# Editing a minibinder against a muconolactone isomerase domain-containing protein

Target, from a Sphingobacteriaceae bacterium: MKDVFMIHFTLPEHFNSEMWDVIPAQRVVVNELLEKRVILNYSLDMDRRNLWGFMEGKDMAEINSIIRSFPIMKFVTVRIHELAFYDTAPVGLPELILN

Starting binder: MESDEELRRIYERLARKMLKLVDEAENEETRRAAREMRRLLREAMEAPVEDMLELIEKAMALMFGMDAESAEEMAEAYKEAMEEIEELRRRQ

All structures and effects on binding here are computed predictions, not measurements.

## 1. What do Lys58Gln and Ala75Leu do to the starting binder?

Prediction: The pair is beneficial, and this mutant becomes the parent, the design that later edits build on. In helix 4, Leu75 rests against target Trp20, Asp21 and Pro24, where alanine made little contact. In helix 3, Gln58 keeps the backbone hydrogen bond to target Arg48 while removing a nearby like charge. Either could explain the gain.

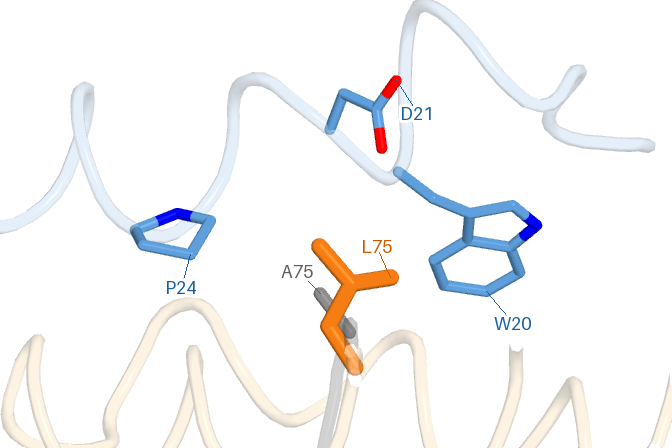
Ala75Leu beside target Trp20, Asp21 and Pro24, with the old side chain gray, the new one orange and target residues blue. These views use one predicted model apiece and draw its polar contacts as dashes; the text follows the consensus of the predictions, so the two can differ.

## 2. How does the parent respond to Leu40Tyr and Glu72Ala?

Prediction: The modelled interaction gets weaker. Helix 2's Leu40 grazes target Arg48, whereas tyrosine finds no steady partner. Ala72 still meets target Pro24, so the contacts explain little.

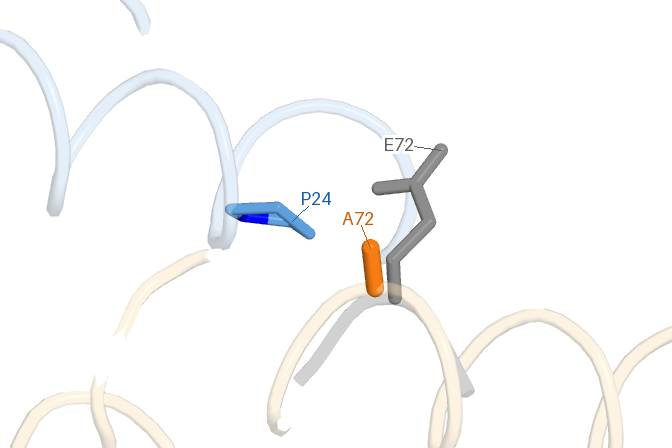
Glu72Ala beside target Pro24.

## 3. What follows from Leu62Lys and Met63Leu?

Prediction: They are strongly deleterious, leaving no reliable model of the complex. In the parent's helix 3, Leu62 lies against target Arg48, and Met63 against target Trp20 and Ile23. Lysine may repel the arginine, or branched leucine may fit poorly.

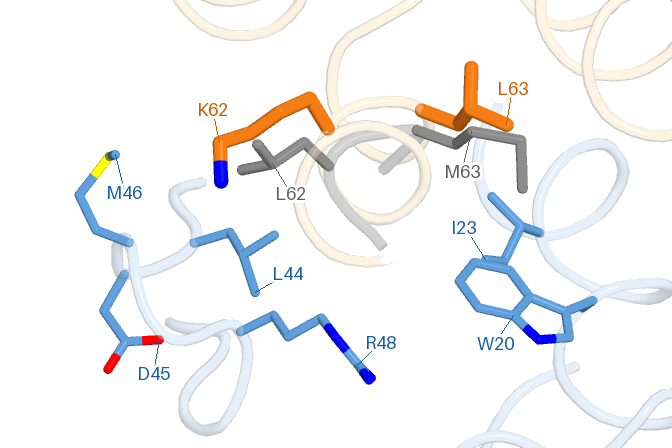
Leu62Lys and Met63Leu near target Trp20, Ile23, Met46 and Arg48.

## 4. What about Phe64Leu with Tyr78Phe?

Prediction: This mutant is deleterious. Binder Phe64 fills a largely hydrophobic target pocket formed by Leu11, Phe15, Ile23, Gln26, Leu44, Leu51 and Ile72. Leucine keeps the backbone hydrogen bond to target Arg27 but reaches only Phe15, Ile23 and Leu44, probably underfilling the pocket. Binder position 78 skims Trp20 either way.

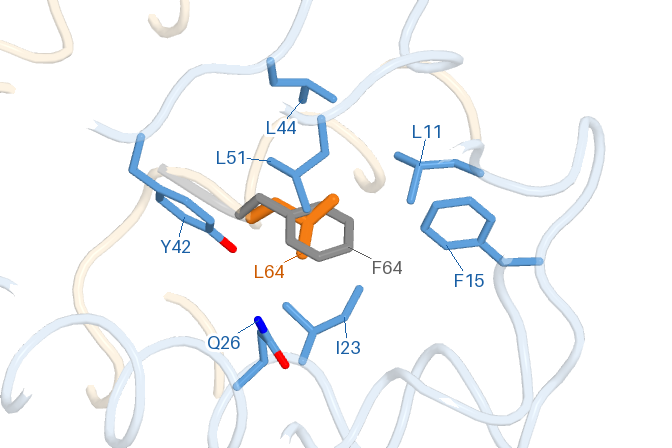
Phe64Leu among target Leu11, Phe15, Ile23, Leu44 and Leu51.

## 5. How do Glu54Phe and Phe64Arg fare?

Prediction: The modelled interaction gets much weaker, and the binder's placement becomes uncertain. Glu54 only brushes target His14 in the parent, so the likelier cause is arginine bringing a charge into the hydrophobic pocket.

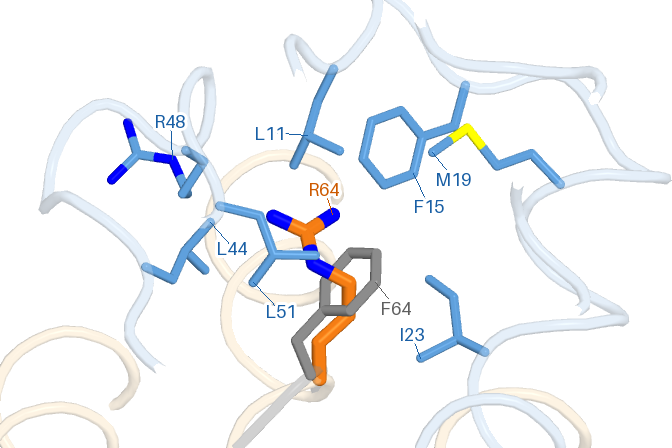
Phe64Arg, laid onto the parent's pose, near target Leu11, Phe15, Ile23 and Leu44.

## 6. What comes of Leu75Met and Lys79Leu?

Prediction: The effect is strongly deleterious. Met75 only grazes the target patch that leucine covers, and Leu79 cannot keep lysine's salt bridge to target Asp21. Both losses plausibly loosen helix 4.

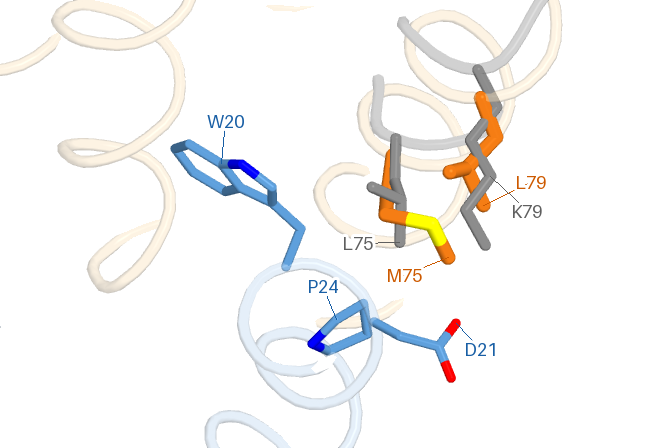
Leu75Met and Lys79Leu facing target Trp20, Asp21 and Pro24.

## 7. What happens with Met60Asn and Asp67Pro?

Prediction: Together they weaken the modelled interaction greatly. The contacts do not show why: binder position 60 still meets target Trp20, and position 67 still brushes target Arg27. Polar asparagine may cover the tryptophan poorly, or proline may strain the binder's loop.

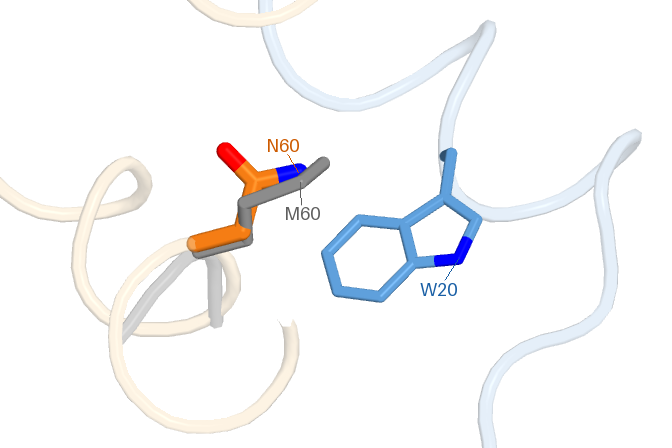
Met60Asn beside target Trp20.

## 8. Where do Glu36Asn and Ala68Val lead?

Prediction: The modelled interaction gets stronger, and both edits pass into the new parent. Val68 keeps alanine's contact with target Arg27 and adds Val28, a plausible hydrophobic gain. Asn36 stays against target Met46, whose backbone now hydrogen-bonds to binder Gln58. Some contacts lapse, including binder Phe64's with target Leu11.

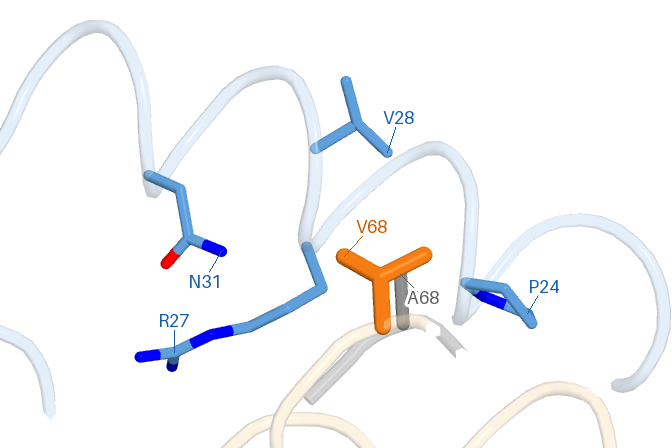
Ala68Val near target Pro24, Arg27, Val28 and Asn31.

## 9. What is the effect of Gln58Asp and Met63Ala?

Prediction: It is deleterious. Asp58 trades the hydrogen bond to target Met46 for a salt bridge with Arg48. Ala63 loses target Trp20 and scarcely reaches Ile23, which may cost more than the charge pair returns.

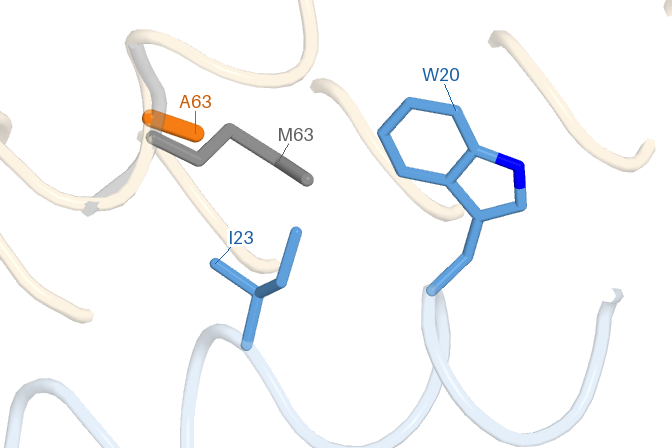
Met63Ala beside target Trp20 and Ile23.

## 10. How does the binder take Leu62Arg and Lys79Met?

Prediction: A much weaker modelled interaction results. Arg62 rests on target Met46 and hydrogen-bonds to its backbone, while binder Gln58 loses that bond. Met79 meets target Ser17 instead of pairing with Asp21. The missing salt bridge and a positive charge near target Arg48 are both suspects.

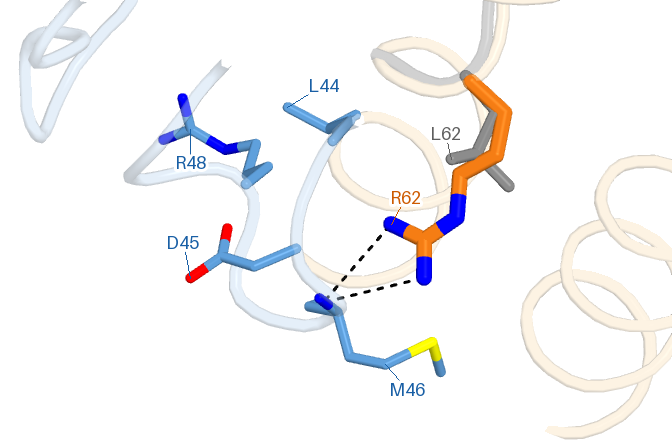
Leu62Arg near target Leu44, Asp45, Met46 and Arg48.

## 11. What do Asn36Gln and Met63Gln change?

Prediction: The pair is deleterious. Gln36 still meets target Met46, but Gln63 leaves target Trp20 and only skims Ile23 and Arg27. Binder Glu54 and Glu57 gain salt bridges to target Arg48, which apparently cannot offset the lost hydrophobic contact and Gln58's lost hydrogen bond.

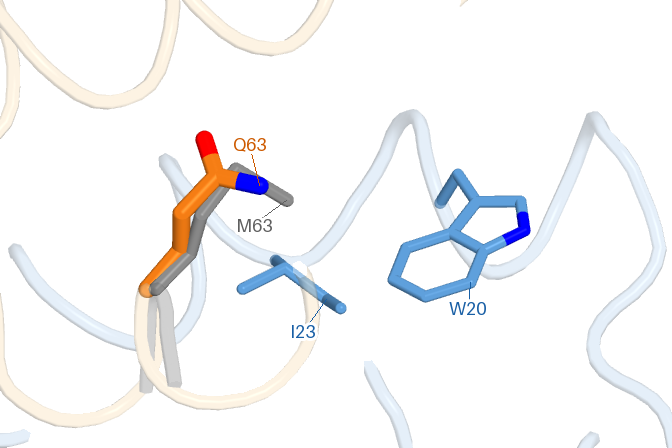
Met63Gln beside target Trp20 and Ile23.

## 12. And Val68Ala with Ala71Met?

Prediction: The modelled interaction weakens. Ala68 gives up target Arg27 and Val28 for Pro24, while Met71 makes less contact with Pro24 than alanine does. Binder Glu72 and Leu75 also lose contacts, suggesting that helix 4 sits less snugly.

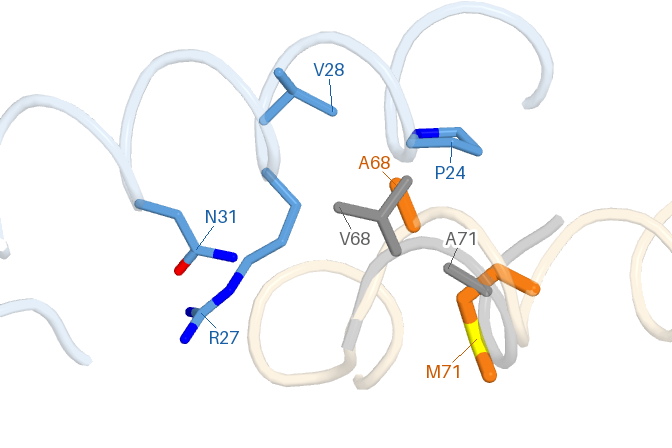
Val68Ala and Ala71Met near target Pro24, Arg27 and Val28.

## 13. What results from Ala61Val and Leu75Lys?

Prediction: The combination is about neutral, and the parent stays. Val61 adds target Phe15, Trp20 and Leu44 to alanine's Arg48 contact. Lys75 keeps target Trp20 and Asp21 but loses Pro24. A gain and a loss may be cancelling.

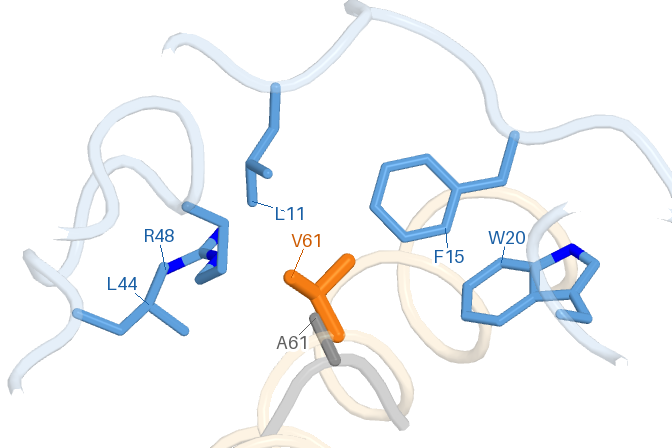
Ala61Val among target Phe15, Trp20, Leu44 and Arg48.

## 14. How do Leu40Tyr and Leu62Val play out?

Prediction: They prove deleterious. Tyr40 now hydrogen-bonds to the backbone of target Met46, while Val62 loses leucine's light touch on target Leu44. Contacts are also gained elsewhere, so the cause is unclear, though valine generally suits helices less well than leucine.

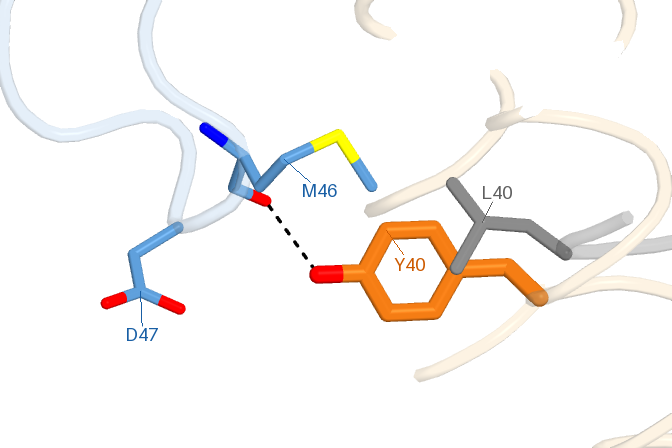
Leu40Tyr near target Met46 and Asp47.

## 15. What happens on combining Asn36Gln and Phe64His?

Prediction: The mutant is strongly deleterious. Gln36 again keeps target Met46. His64 retains target Ile23 and Arg27 and hydrogen-bonds to Tyr42, but loses Phe15, Gln26, Leu51 and Ile72. A smaller, polar ring seems a poor match for this pocket.

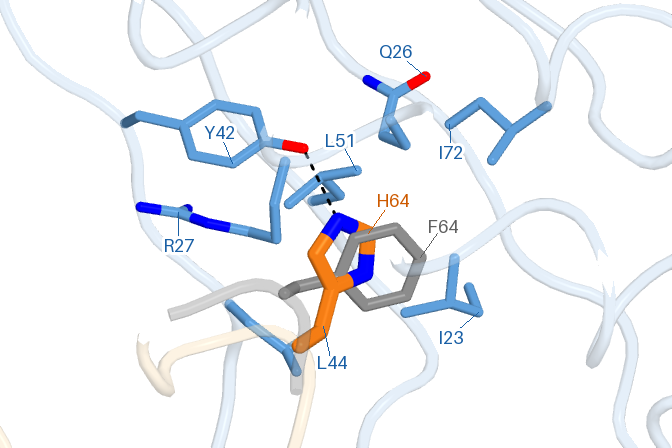
Phe64His among target Ile23, Gln26, Tyr42, Leu51 and Ile72.

## 16. What do Leu62Tyr and Met66Leu bring?

Prediction: They are beneficial and carry forward into the new parent. Where Leu62 only brushes target Leu44, tyrosine lies against Met46 and Arg48, hydrogen-bonding to Arg48 and to the Met46 backbone. Binder Gln58 switches its bonding from Met46 to Arg48. In the binder's loop, Leu66 loses a backbone hydrogen bond to target Arg27, so tyrosine is the likelier source of the gain.

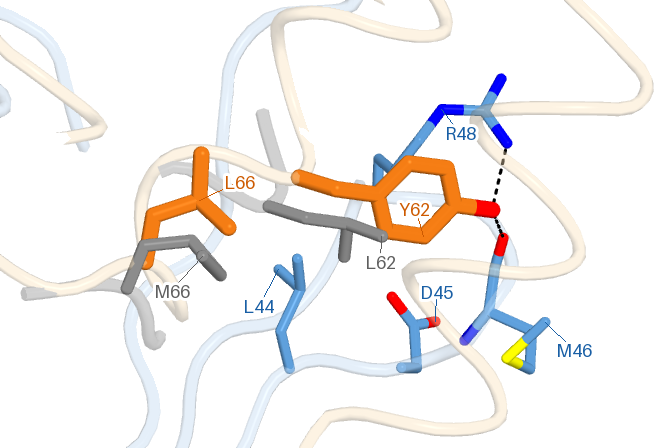
Leu62Tyr and Met66Leu, with target Leu44, Asp45, Met46 and Arg48.

## 17. How does the parent handle Glu57Asp and Leu66Gly?

Prediction: Its modelled interaction gets weaker. Asp57 keeps target Trp20 and adds Arg48, while Gly66 grazes target Arg27 as leucine does. Binder Arg32, Gln58 and Ala61 each lose a contact, perhaps because aspartate unsettles helix 3 or glycine loosens the loop.

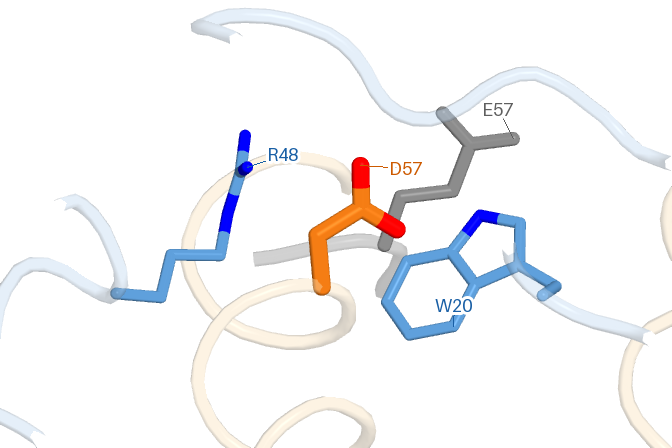
Glu57Asp beside target Trp20 and Arg48.

## 18. What follows from Met60Lys and Met63Val?

Prediction: The effect is strongly deleterious, with no dependable binding arrangement. Both of the parent's methionines cover target Trp20, and Met63 also meets Ile23. A charged residue and a short, branched one probably cannot reproduce that flexible, nonpolar surface.

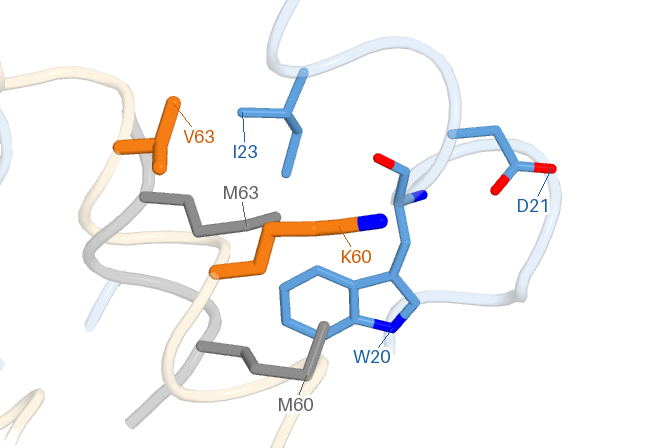
Met60Lys and Met63Val near target Trp20, Asp21 and Ile23.

## 19. What comes of Arg32Ile and Leu75Gln?

Prediction: The modelled interaction becomes much weaker. Ile32, in helix 2, loses target Met46. Gln75 hydrogen-bonds to target Asp21 but leaves Trp20 and Pro24, and binder Gln58 and Tyr62 lose hydrogen bonds to target Arg48. The damage may be shared across these sites.

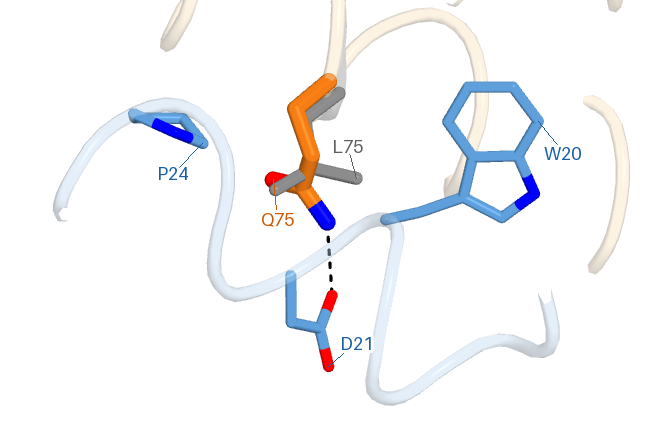
Leu75Gln facing target Trp20, Asp21 and Pro24.

## Which design comes out best?

Mutant 16 does, carrying Glu36Asn, Lys58Gln, Leu62Tyr, Met66Leu, Ala68Val and Ala75Leu. Its modelled interaction is far stronger than the starting binder's, and its interface is confidently predicted.

Final binder: MESDEELRRIYERLARKMLKLVDEAENEETRRAARNMRRLLREAMEAPVEDMLELIEQAMAYMFGLDVESAEEMLEAYKEAMEEIEELRRRQ

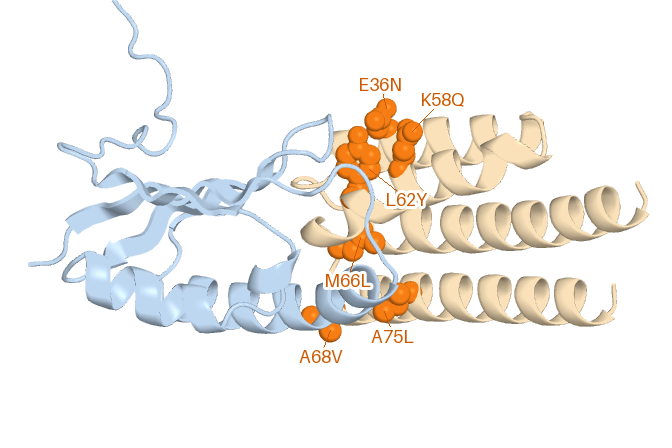
The final complex, with the target pale blue, the binder pale orange and side chains that differ from the start as orange spheres.

## What does this target want from a binder?

Edits came in pairs, so single-position preferences are inferences. The predictions favor phenylalanine at binder position 64, filling the pocket around target Phe15, Ile23 and Leu51, and methionines at 60 and 63 over target Trp20.

Near target Met46 and Arg48, they favor uncharged hydrogen-bonding side chains, Gln58 and Tyr62, with binder Arg32 and Asn36 alongside. On helix 4, they favor Val68 against target Val28, small Ala71 against Pro24, Leu75 spanning Trp20 and Pro24, and Lys79 paired with Asp21.

They argue against smaller, polar or charged residues at binder position 64, positive charge at 62, replacing Met60 or Met63, and removing Lys79. A new hydrogen bond or salt bridge is generally not predicted to repay lost hydrophobic contact.